# Designing a minibinder against a HicB family antitoxin

The target is a type II toxin-antitoxin system HicB family antitoxin from a Burkholderiales bacterium.

Target sequence: MERFEYAVKLATAEEGGFVVTCRDLPQLVTQGEDEADALKEAVDAMDEVFAAYMLQGMTFPAPTKAKRGERLVAPPAETVAKAALYVAMREAGITKVQLAKKLGVDEKEVRRLLDPHYGSKLPRIAQAIDALGHRLVIGLETA

Starting binder, the first reference: DKERYDKLLKEVRKLLEKAGFEITEEEWEEVVKFAERASKKSKAVAKYFNDPEFLFLALEREIRRIRRKKR

All structures and binding outcomes here are computed predictions, not measurements.

## Mutant 1

Q: How do the binder changes Arg37→Lys and Lys41→Leu affect affinity for the target?

A: They are predicted to lower it sharply. In the binder's second helix, Lys37 keeps arginine's links to target Glu15 and Gln31 but loses Ala13. Leu41 still touches target Val19, but gives up Ala11 and the hydrogen bond to Thr12's backbone, which a leucine side chain cannot make. A looser hold on these strands may explain the drop.

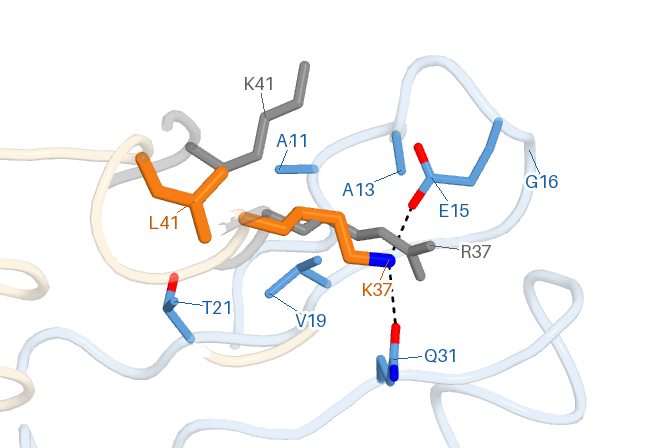
Arg37→Lys and Lys41→Leu near target Ala11, Glu15, Val19 and Gln31, with old side chains gray, new ones orange and target residues blue. Throughout, dashed lines are the polar contacts of just the one model drawn; some don't hold up in repeat predictions, and the text doesn't count them.

## Mutant 2

Q: Do Phe54→Trp and Glu62→Leu leave binding unchanged?

A: No, predicted binding falls steeply. In the reference's fourth helix, Phe54 rests against target loop residues Pro26 and Gln27, and Glu62 hydrogen-bonds to target Gln31. Tryptophan is bulkier and leucine cannot supply that bond, but the mutant cannot be placed reliably, so the cause stays open.

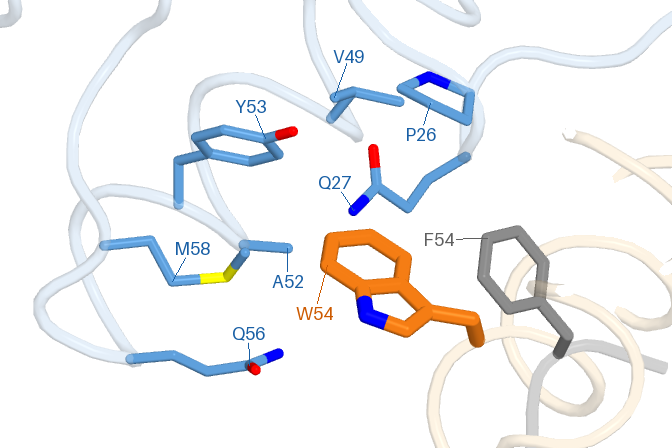
Phe54→Trp with target Pro26, Gln27 and Val49.

## Mutant 3

Q: Does the mutant with Arg61→Gln and Lys69→Glu retain less affinity than the reference?

A: Yes, far less is predicted, and no dependable complex emerges. Binder Arg61 had formed salt bridges with Glu41, Asp44 and Glu48 on a target helix, while Lys69 paired with target Asp37 and Glu41. Removing one positive charge and reversing another probably suits this acidic surface poorly.

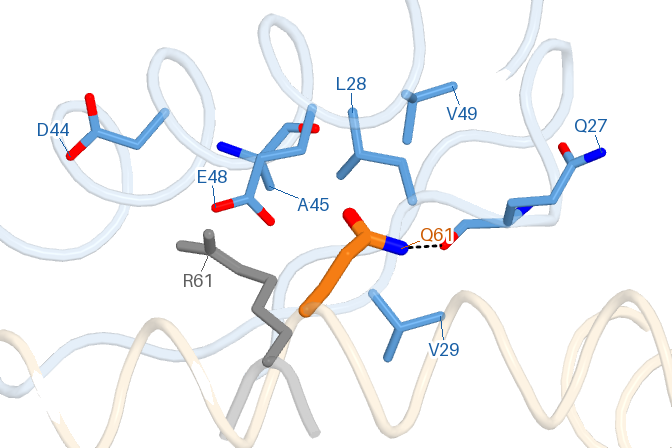
Arg61→Gln with target Asp44, Ala45 and Glu48.

## Mutant 4

Q: What impact do Glu62→Arg and Lys69→Tyr have on binding strength?

A: Predicted strength decreases greatly. Arginine reverses the charge of the binder residue that bonded to target Gln31, and tyrosine cannot replace lysine's salt bridges to target Asp37 and Glu41. Either could matter, but the binding pose is too uncertain to say.

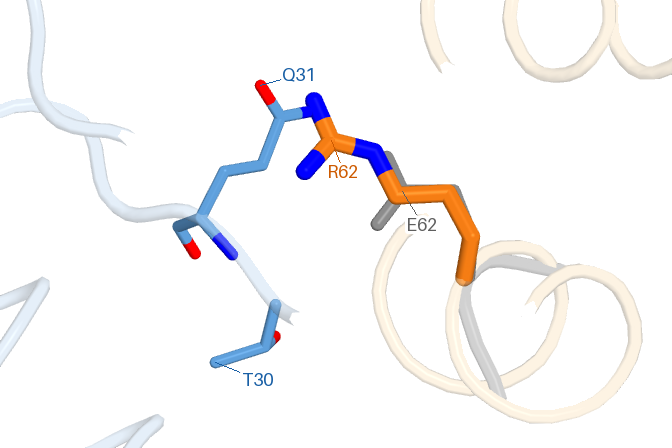
Glu62→Arg, laid onto the reference's pose, with target Thr30 and Gln31.

## Mutant 5

Q: How do Phe34→Val and Ala38→Leu alter affinity?

A: They are expected to lower it severely, and the model finds no convincing arrangement. Binder Phe34 had covered target strand residues Val29, Thr30 and Gln31, while Ala38 just grazed Val19 and Val29. Valine may leave a gap, and leucine may crowd a space suited to alanine.

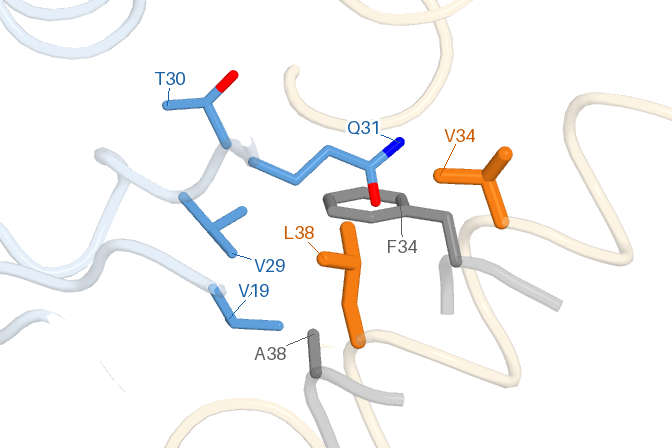
Phe34→Val and Ala38→Leu with target Val19, Val29, Thr30 and Gln31.

## Mutant 6

Q: Is binding unchanged by Ser42→Asn and Arg61→Gly?

A: No, modelled binding goes down a long way. In a binder loop, Asn42 hydrogen-bonds to target Thr21, which serine only brushed. Gly61, however, loses arginine's whole network, including the acidic helix and a hydrogen bond to target Thr30. That loss probably outweighs the gain, and glycine may also loosen the binder's helix.

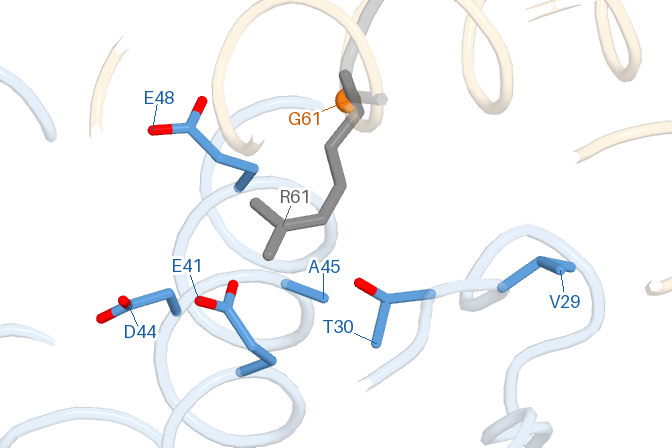
Arg61→Gly with target Thr30, Glu41, Asp44 and Glu48.

## Mutant 7

Q: Does the binder hold less affinity with Arg37→Lys and Val45→Ala?

A: Yes, it is predicted to hold less. Lys37 keeps target Ala13, Val19 and Gln31 but here lacks the Glu15 salt bridge. Ala45, in the third helix, still meets target Val29, though with less nonpolar surface than valine. Binder Arg68 also loses its bridge to target Asp44, so there is no clear single cause.

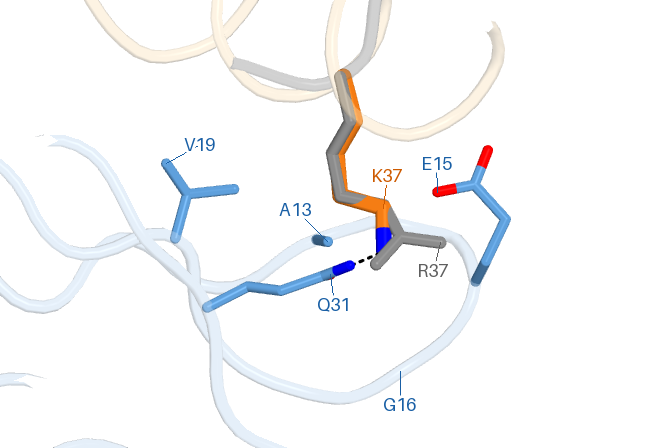
Arg37→Lys with target Ala13, Glu15, Val19 and Gln31.

## Mutant 8

Q: What do Arg64→Leu and Arg68→Leu do to binding strength?

A: Computed strength drops heavily, with no trustworthy pose. Binder Arg64 had paired with target Glu48, and Arg68 with target Glu41 and Asp44. Leucine offers these carboxylates neither charge nor hydrogen bonds, so replacing both arginines together plausibly costs too much attraction.

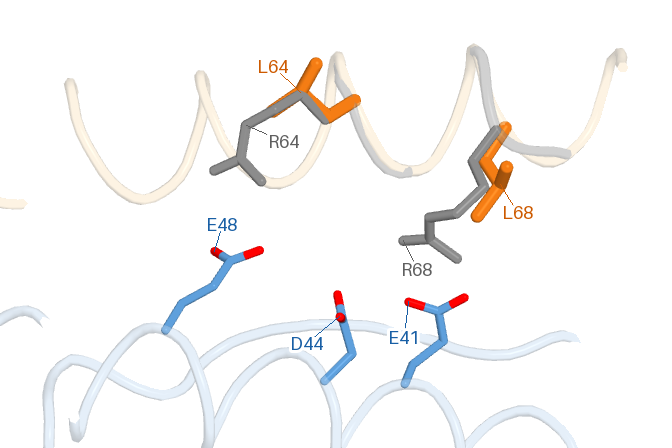
Arg64→Leu and Arg68→Leu, laid onto the reference's pose, with target Glu41, Asp44 and Glu48.

## Mutant 9

Q: How does affinity respond to Phe49→Leu and Arg64→Glu?

A: It is predicted to fall. Leu49, in the binder's third helix, loses phenylalanine's faint touch on target Val29. Glu64 puts a negative charge beside target Glu48, where there was a salt bridge, and binder Arg68 lets go of target Asp44. Repulsion is a likely contributor. No change has been kept so far.

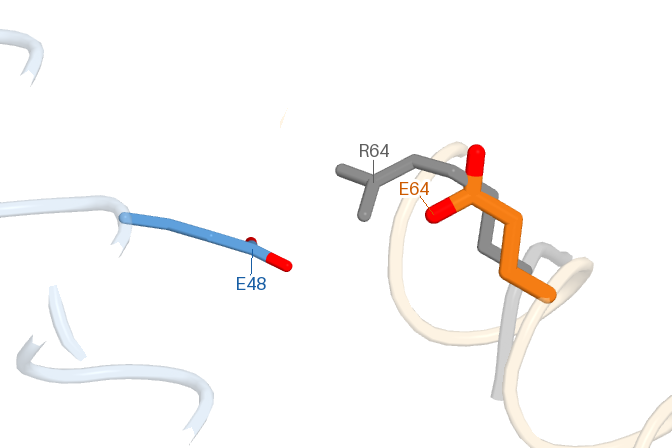
Arg64→Glu with target Glu48.

## Mutant 10

Q: Do Lys40→Arg and Ala44→Gln leave binding as it was?

A: No, predicted binding goes up. Neither binder position had a lasting contact before. Arg40 now brushes target Glu14, while Gln44 hydrogen-bonds to the backbone of target Cys22 and lies against Arg23 and Pro26. Glutamine's reach and amide group seem to suit this loop, though neither change was tested alone. Both are kept, and this mutant becomes the reference.

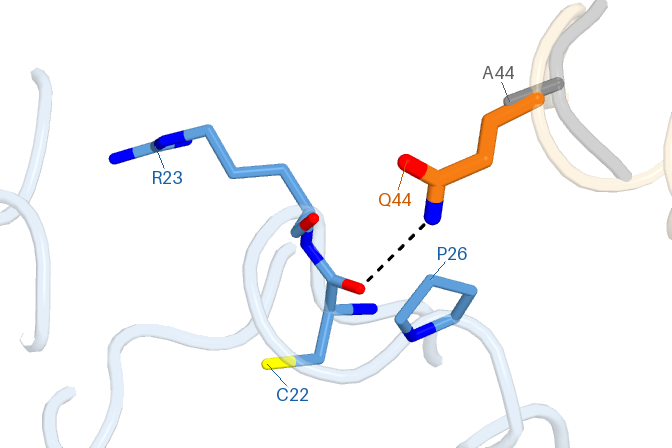
Ala44→Gln with target Cys22, Arg23 and Pro26.

## Mutant 11

Q: Does the mutant with Arg61→Ser and Arg65→Lys retain less affinity than the reference?

A: Yes, much less is expected. Ser61 hydrogen-bonds to target Glu48 but cannot reproduce arginine's salt bridges, and binder Arg64 loses its own bridge to Glu48. Lys65 still touches target Glu41 and now bonds to Gln31's backbone, so position 61 looks the likelier source of the loss.

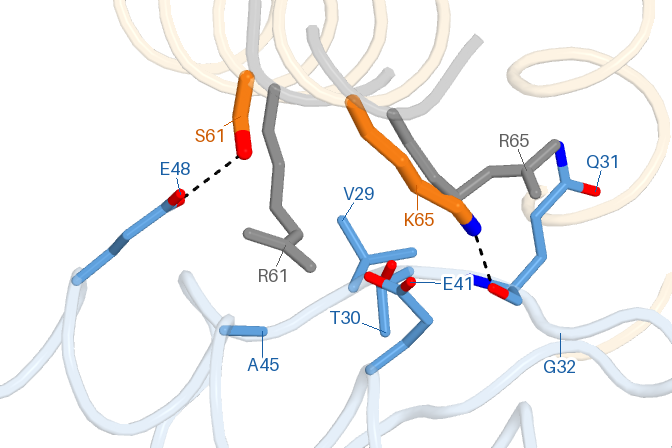
Arg61→Ser and Arg65→Lys with target Gln31, Glu41 and Glu48.

## Mutant 12

Q: What is the impact of Arg37→Lys and Phe54→His on binding strength?

A: Predicted strength is about the same. Lys37 keeps the hydrogen bond to target Gln31 and trades links to Glu15 and Gly16 for packing on Ala13 and Val19. His54 leaves target Pro26 and Gln27, while binder Tyr48 picks up Gln27, perhaps compensating. Lys37 can apparently be tolerated, which casts suspicion on its partners in mutants 1 and 7. The reference stays.

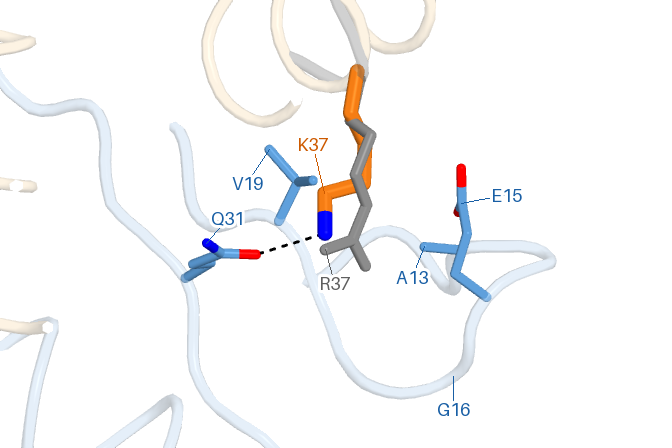
Arg37→Lys with target Ala13, Glu15, Gly16, Val19 and Gln31.

## Mutant 13

Q: How do Ala38→Met and Phe54→Leu affect affinity?

A: They are predicted to reduce it greatly, leaving the pose unresolved. Binder Ala38 had sat close to target Val19 and Val29, and Phe54 against Pro26 and Gln27. Since mutant 12 tolerated losing those loop contacts, crowding by Met38 is a reasonable suspect, as with Leu38 in mutant 5.

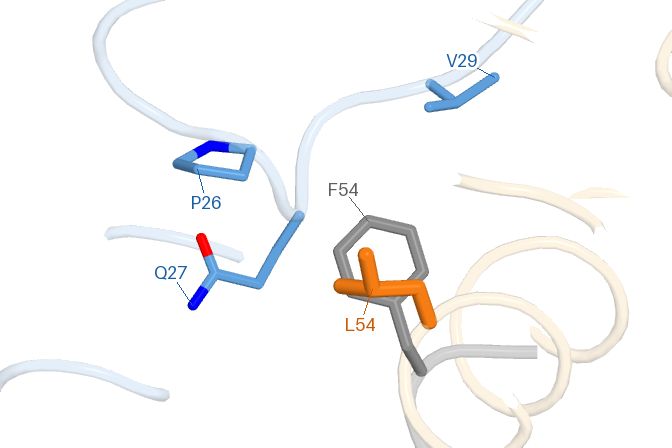
Phe54→Leu with target Pro26, Gln27 and Val29.

## Mutant 14

Q: Is binding unaffected by Arg61→Glu and Lys69→Ile?

A: No, computed binding declines sharply, and the binder has no reliable placement. Glu61 would bring a negative charge to where arginine bridged target Glu41, Asp44 and Glu48. Ile69 cannot pair with target Asp37 and Glu41 as lysine did. Repulsion and lost attraction probably combine.

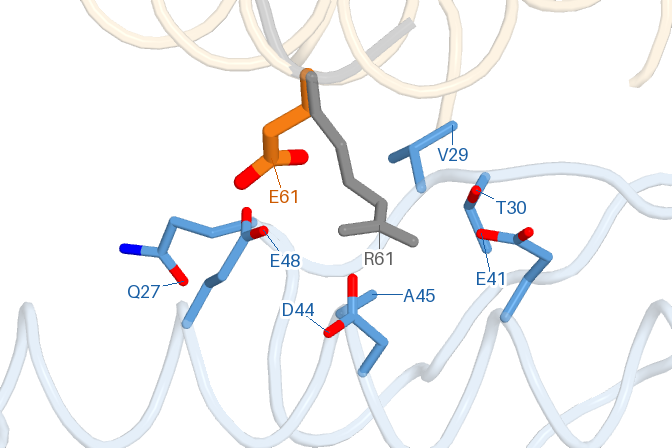
Arg61→Glu, laid onto the reference's pose, with target Glu41, Asp44 and Glu48.

## Mutant 15

Q: Does the binder retain less affinity with Leu57→Phe and Ala58→Val?

A: No, it is predicted to hold more. Neither of these fourth-helix positions had touched the target consistently. Phe57 now nestles against target Gln27, Glu48, Val49 and Ala52, and Val58 meets target Val29. The added nonpolar packing seems to outweigh small losses elsewhere, such as binder Gln44's touch on target Arg23. Both changes are kept, making this the new reference.

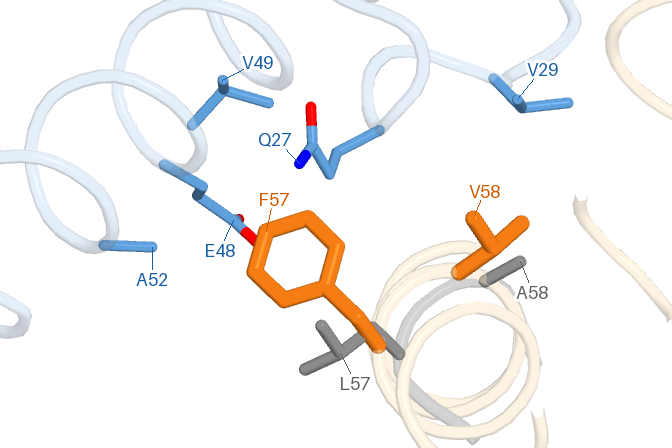
Leu57→Phe and Ala58→Val with target Gln27, Val29, Glu48, Val49 and Ala52.

## Mutant 16

Q: What effect do Tyr48→Phe and Arg64→Lys have on binding strength?

A: Modelled strength is essentially unaffected. Phe48 rests on target Pro26 as tyrosine did, suggesting the hydroxyl is dispensable. Lys64 stays positive but loses the bridge to target Glu48, while binder Arg40 gains one to target Glu14, which may offset it. Neither change is kept.

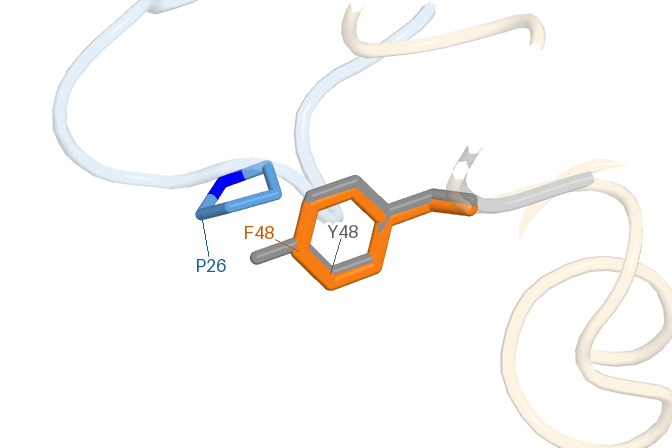
Tyr48→Phe with target Pro26.

## What this target wants from a binder

The best design is mutant 15, carrying Lys40→Arg, Ala44→Gln, Leu57→Phe and Ala58→Val. It has a confidently modelled interface and is predicted to bind better than the starting binder.

Final sequence: DKERYDKLLKEVRKLLEKAGFEITEEEWEEVVKFAERASRKSKQVAKYFNDPEFLFFVLEREIRRIRRKKR

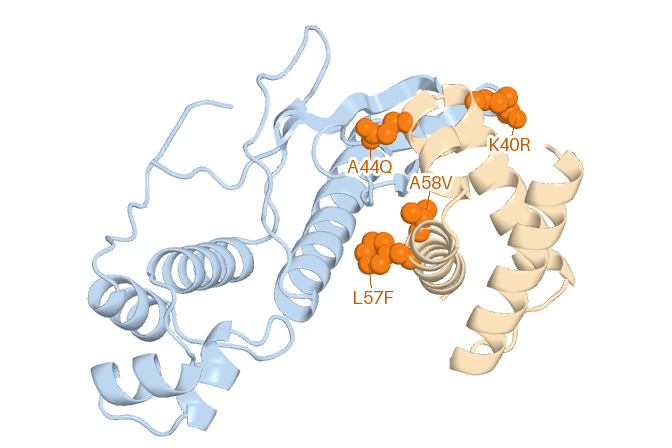
The final complex, with the target pale blue, the binder pale orange and side chains that differ from the start as orange spheres.

The predictions favor positive side chains facing the target's acidic helix, at binder positions 61, 64, 68 and 69. Arg61 has the richest network, and every mutant replacing it fares far worse, although always with a second change.

Around target Val29 and the neighboring loop and helix, they favor nonpolar packing from binder Phe34, Val45, Phe57 and Val58, with a ring at position 48 against target Pro26. Phe54 also packs here but seems less essential. Polar links complete the interface: binder Lys41 and Gln44 bond to the target's backbone, and Arg37 and Glu62 to target Gln31. Both predicted gains come from enlarging side chains that had no stable contact, while leaving the established contact residues in place.

The predictions argue against acidic residues at binder positions 61, 64 and 69, against swapping charged contact residues for nonpolar ones, and, more tentatively, against bulk at position 38.